# Mutating a nanobody against a Pasteurella TonB domain protein

The target is a TonB C-terminal domain-containing protein from Pasteurella.

Target sequence: MKPLKLLFCLLLTSCTIKETAYSPIKDNHSPPIYSGCEQYGKEQLKRCFQTKISQHIYKYSDTLKSYASDKEEPIKITVFFNIEKTGIVKITSVKPEIMKQDIVDILKRLPPIKPAMNNNKPVTAEFRLPIRIQFSK

Starting nanobody, numbered sequentially rather than by an antibody scheme: QVQLVESGGGLVQPGGSLRLSCAASGSSISDYDMGWYRQAPGEQRESVASMSISGGTDYADSVKGRFTISRDNAKNTVALQMNSLKPEDTAVYYCHAVLFLRGKITDYWGQGTQVTVSS

Every structure and outcome here reflects how a prediction model sees the interface, and none is a laboratory measurement.

## The target's E43 and Q44

Design 1 makes G56S in CDR2, where the glycine only grazes the target's E43. The mutation is predicted to be harmless, leaving binding about the same. The serine rests against E43 and the binder's S50 gains a hydrogen bond to the target's Q44, but the binder's I53 loses contact with the target's R47. These shifts may offset one another, and the starting nanobody remains the baseline.

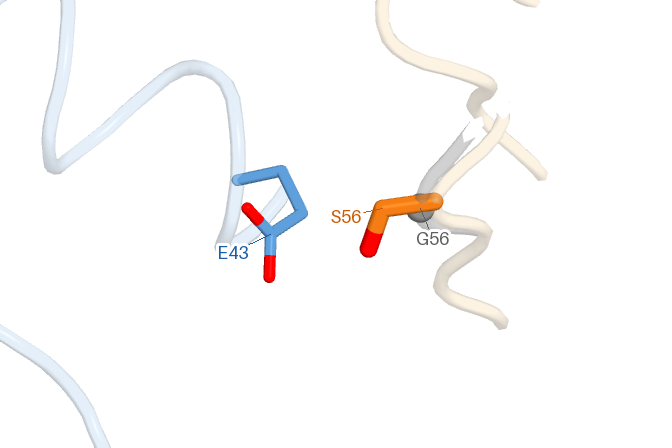
G56S beside the target's E43, with the old side chain in gray, the new one in orange and target residues in blue. The close-ups each come from a single predicted structure, whose polar contacts are dashed; the discussion ignores those that don't recur across predictions.

Design 2 is M34V+L101S. In CDR1, M34 brushes the target's Q44, while L101 in CDR3 has no consistent partner. The pair is predicted to boost binding and becomes the baseline. The backbone of V34 now hydrogen-bonds to Q44, and S101 still makes no lasting contact. A β-branched valine may position that backbone better, although neither mutation is tested alone.

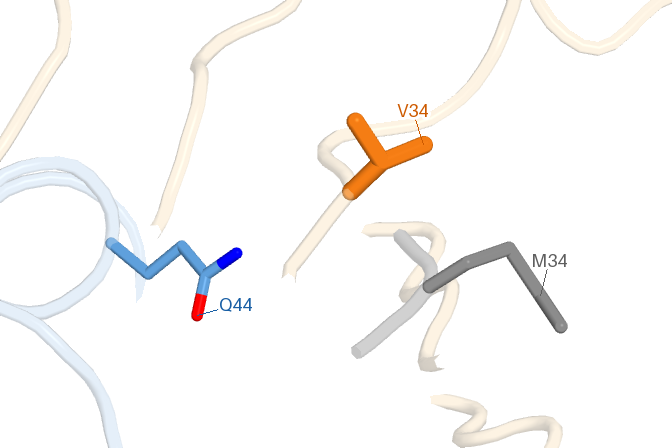
M34V with the target's Q44.

## The target's Y40 loop and adjoining helix

Design 3 combines S50A+F100G+G103H. The binder's S50 skims target residues G41 to Q44, F100 lies against the target's Q44, R47, C48 and T51, and the G103 backbone hydrogen-bonds to the target's Q55. This design is predicted to bind far more weakly, and no reliable bound arrangement emerges. Removing the phenyl ring from the helix is a plausible cause, though the other mutations may contribute.

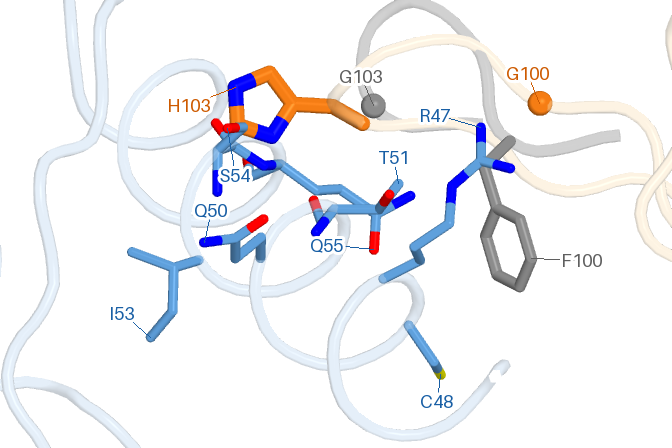
F100G and G103H overlaid on the earlier pose, with target residues including R47, C48, T51 and Q55.

Design 4, S50D+D58L, replaces the lightly engaged S50 together with D58, which leans on the target's K42 and hydrogen-bonds to its backbone. The combination is expected to hurt badly, and the nanobody's placement becomes uncertain. A leucine side chain cannot form that hydrogen bond, and an aspartate at 50 might be repelled by the target's E43.

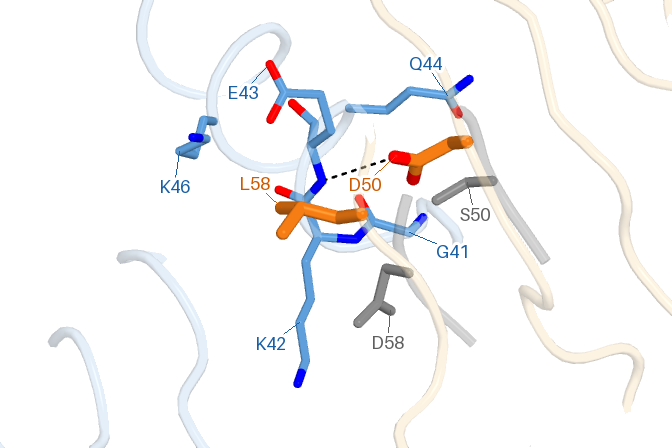
S50D and D58L near the target's G41 to Q44 and K46.

Design 5 makes only F100D, exchanging the ring that covers the target's Q44, R47, C48 and T51 for a short acid. It is predicted to diminish binding sharply, with no trustworthy pose. Although the positive R47 is nearby, a carboxylate apparently cannot substitute for a broad nonpolar surface against this helix.

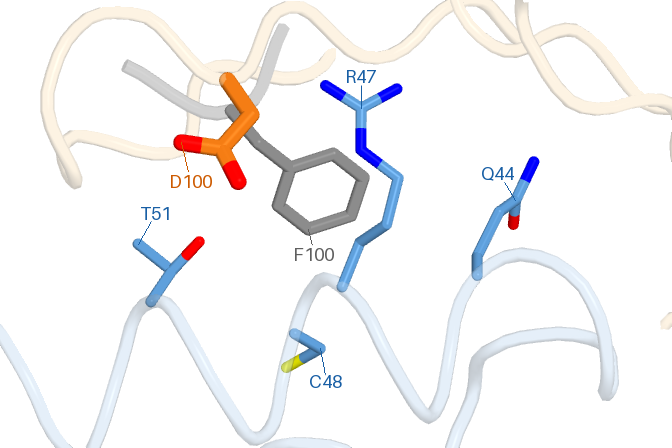
F100D overlaid on the earlier pose, facing the target's Q44, R47, C48 and T51.

Design 6 is G56L+I105V. The binder's G56 scarcely reaches the target's E43, whereas I105 nestles against the target's C48, T51 and K52. The pair is predicted to be very harmful, and the complex is too uncertain to inspect. Valine, one carbon smaller, may leave a gap at the helix, or leucine may sit poorly beside the charged E43.

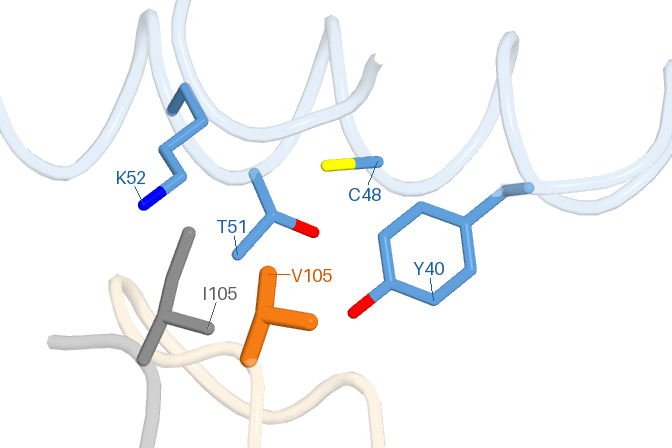
I105V among the target's Y40, C48, T51 and K52.

Design 7 carries V34I+T57V+F100L. In the baseline, the V34 backbone bonds to the target's Q44, T57 grazes the target's E43, and F100 covers the helix. Much weaker binding is predicted, without a dependable pose. Leucine keeps position 100 hydrophobic, so the ring's size or flatness may matter too, but the two accompanying mutations leave this open.

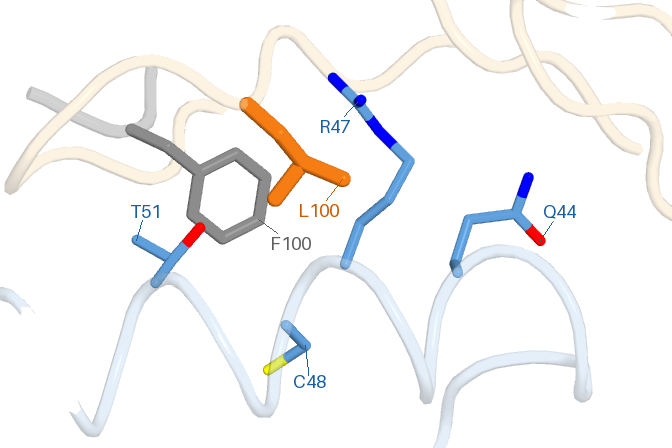
F100L against the target's Q44, R47, C48 and T51.

Design 8, D33S+D107G, changes two binder acids. D33 forms a salt bridge with the target's R47, and D107 both touches and hydrogen-bonds to the target's Y40. The mutations are expected to hurt severely, and the model finds no convincing placement. The likely reason is the loss of one or both polar anchors.

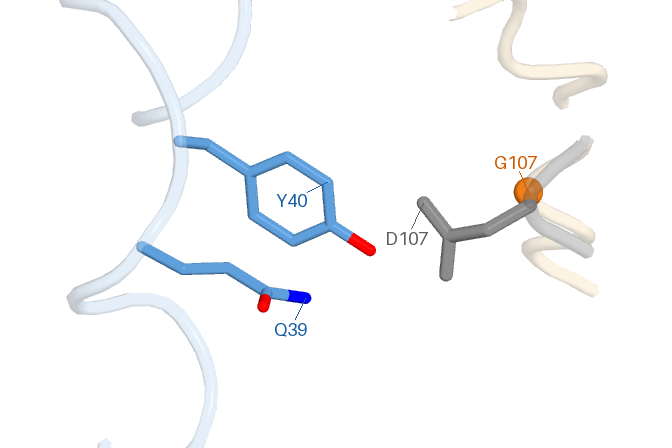
D107G overlaid on the earlier pose, next to the target's Q39 and Y40.

Design 9 is M51F+T57N+F100E. The binder's M51 and T57 make glancing contact with the target's Q44 and E43, respectively, and F100 lies along the helix. This set is predicted to diminish binding greatly and yields no credible complex. Glutamate probably shares aspartate's drawbacks at 100, though a bulky ring at 51 could also disturb CDR2.

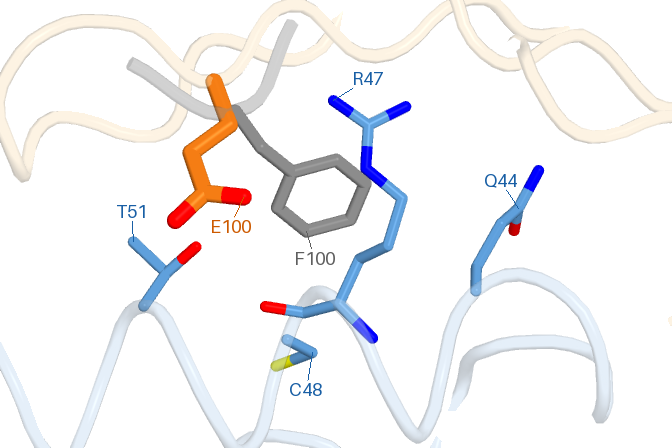
F100E overlaid on the earlier pose, with the target's Q44, R47, C48 and T51.

Design 10 makes S50G+D58I, replacing the serine near the target's G41 to Q44 and the aspartate that holds the target's K42 backbone. It is predicted to bind far more weakly, with its position unresolved. Isoleucine, like leucine, lacks a side-chain hydrogen bond acceptor, and glycine may loosen the strand leading into CDR2.

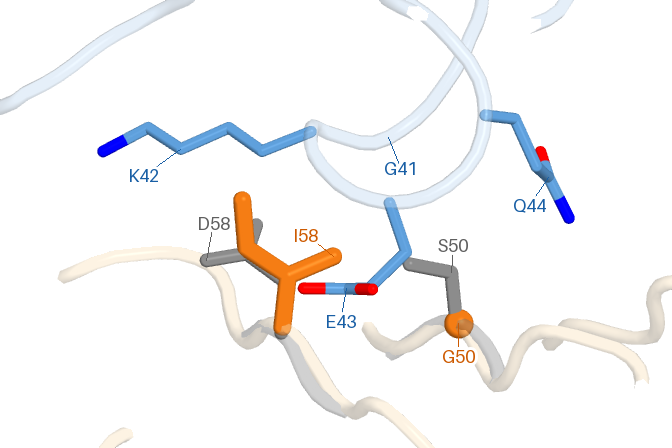
D58I and S50G overlaid on the earlier pose, beside the target's G41 to Q44.

Design 11, D33M+S50I, alters the salt-bridge partner of the target's R47 and the serine bordering the target's Q44. These mutations are predicted to be highly harmful, leaving no reliable contacts to read. Methionine gives up the charge pairing and isoleucine may crowd a polar spot, so either could be responsible.

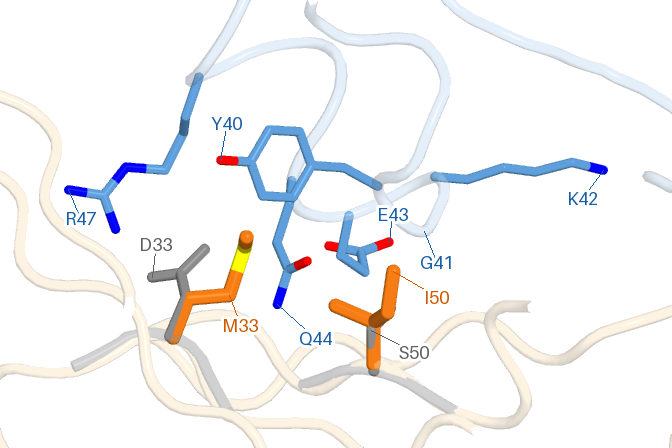
D33M and S50I overlaid on the earlier pose, with the target's Y40 to Q44 and R47.

Design 12 is D58E+F100Q, at the binder residues that meet the target's K42 and the helix face around C48. It is expected to hurt greatly, and the pose is again doubtful. Glutamate keeps the charge but may be too long for the backbone hydrogen bond, while glutamine lacks the ring's packing surface. Design 2 remains the baseline.

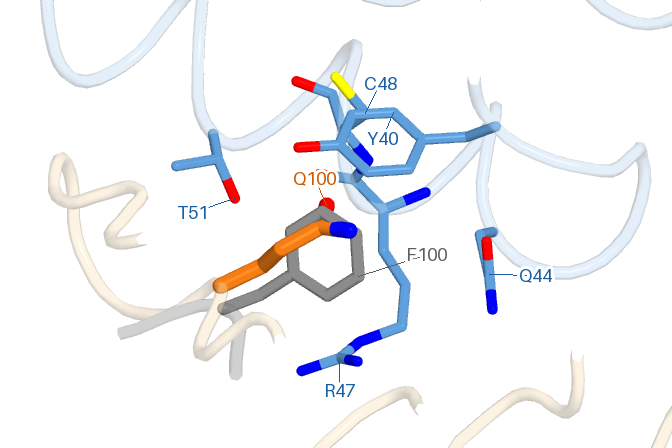
F100Q with the target's Y40, Q44, R47, C48 and T51.

Design 13 pairs S50N+G56R. Both original residues make only faint contact, S50 with the target's G41 to Q44 and G56 with E43. The pair is predicted to be helpful and is carried forward. N50 settles against Q44, and R56 lies on E43 and forms a salt bridge with it. The binder's D58 also gains contacts with G41 and E43, including a hydrogen bond to the E43 backbone. The longer polar side chains seem to reach partners the small ones could not, though their shares cannot be separated.

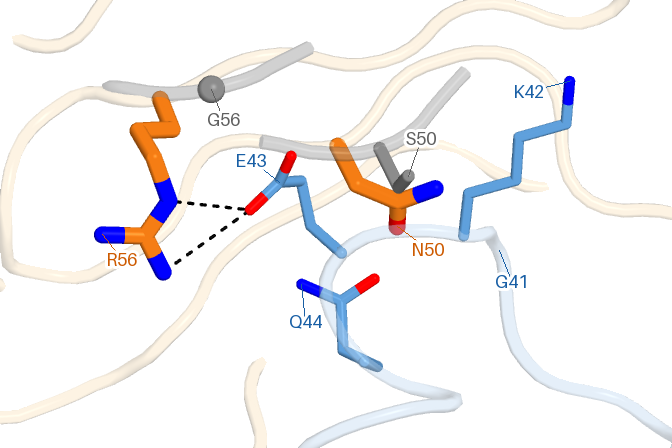
S50N and G56R beside the target's G41 to Q44.

## The CDR3 tip and the target's Q55

Design 14 makes G103E, at the glycine whose backbone hydrogen-bonds to the target's Q55. It is predicted to bind more tightly and becomes the baseline. E103 itself hardly meets Q55, which now bonds to the backbone of the binder's S101. The binder's F100 also recovers a contact with the target's T51 seen in earlier designs. The benefit may therefore come from a reshaped loop more than from any contact made by the glutamate.

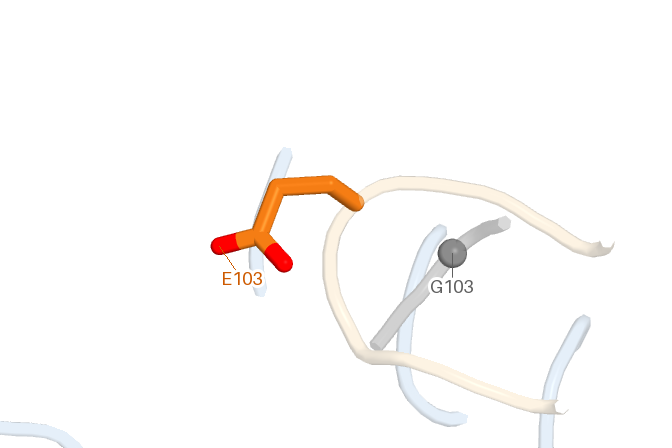
G103E with the old binder overlaid on the new pose, and no target residue near enough to draw.

## CDR2 and the neighboring framework

Design 15 is N50T+S52G+S54D. The binder's N50 rests on the target's Q44, while S52 and S54 have no stable target partners. The trio is expected to help and is kept. T50 still meets Q44, and G52 and D54 remain unengaged. In the framework, Y37 gains contact with the target's Y40 and a hydrogen bond to the target's G41 backbone, and the binder's F100 also reaches Y40. Two hydrogen bonds disappear, from D58 to the target's E43 backbone and from R102 to the target's Y58. The mutated residues' own contacts do not explain the gain, which may reflect a closer fit around Y40.

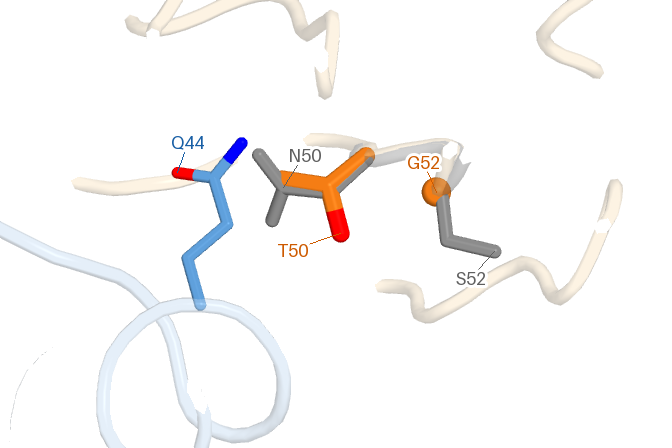
N50T and S52G near the target's Q44, with the old binder overlaid on the new pose.

## The whole interface

Design 15 is the best overall, carrying M34V+N50T's threonine together with the other retained changes; relative to the start, it is M34V+S50T+S52G+S54D+G56R+L101S+G103E. It is predicted to bind far more tightly than the starting nanobody, and its interface is modelled with confidence.

Final sequence: QVQLVESGGGLVQPGGSLRLSCAASGSSISDYDVGWYRQAPGEQRESVATMGIDGRTDYADSVKGRFTISRDNAKNTVALQMNSLKPEDTAVYYCHAVLFSREKITDYWGQGTQVTVSS

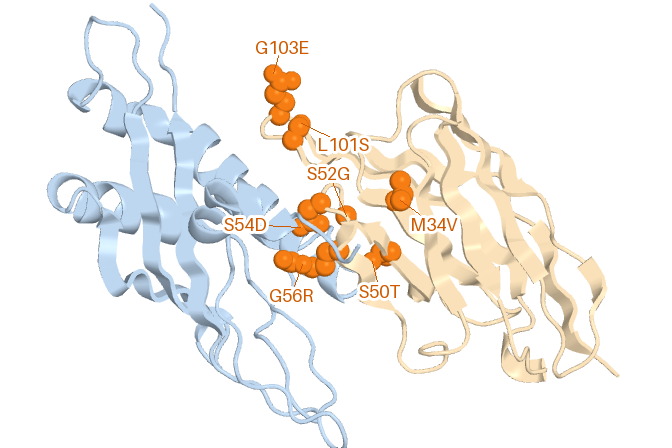
The final complex, with the target in pale blue, the binder in pale orange and side chains that differ from the start as orange spheres.

The predictions favor a binder that covers the target's helix and Y40 with nonpolar side chains and surrounds them with polar anchors. Phenylalanine at 100 is central, spanning the target's Y40, Q44, R47, C48 and T51, while I105 covers the target's T51 and K52. The binder's Y37, H96, V98 and D107 also gather around Y40, and its D33 pairs with R47.

In CDR2, the favored designs have a modest, neutral polar residue at 50 (threonine or asparagine) against the target's Q44, with R56 and D58 against the target's E43. At the CDR3 tip, glutamate at 103 is favored over glycine, in a loop that offers a backbone hydrogen bond to the target's Q55.

The clearest thing to avoid is trading F100 for aspartate. Every other design that replaces F100, D33, D58, I105 or D107 is also predicted to bind much more weakly, so these residues are best retained, although that evidence comes from combined mutations.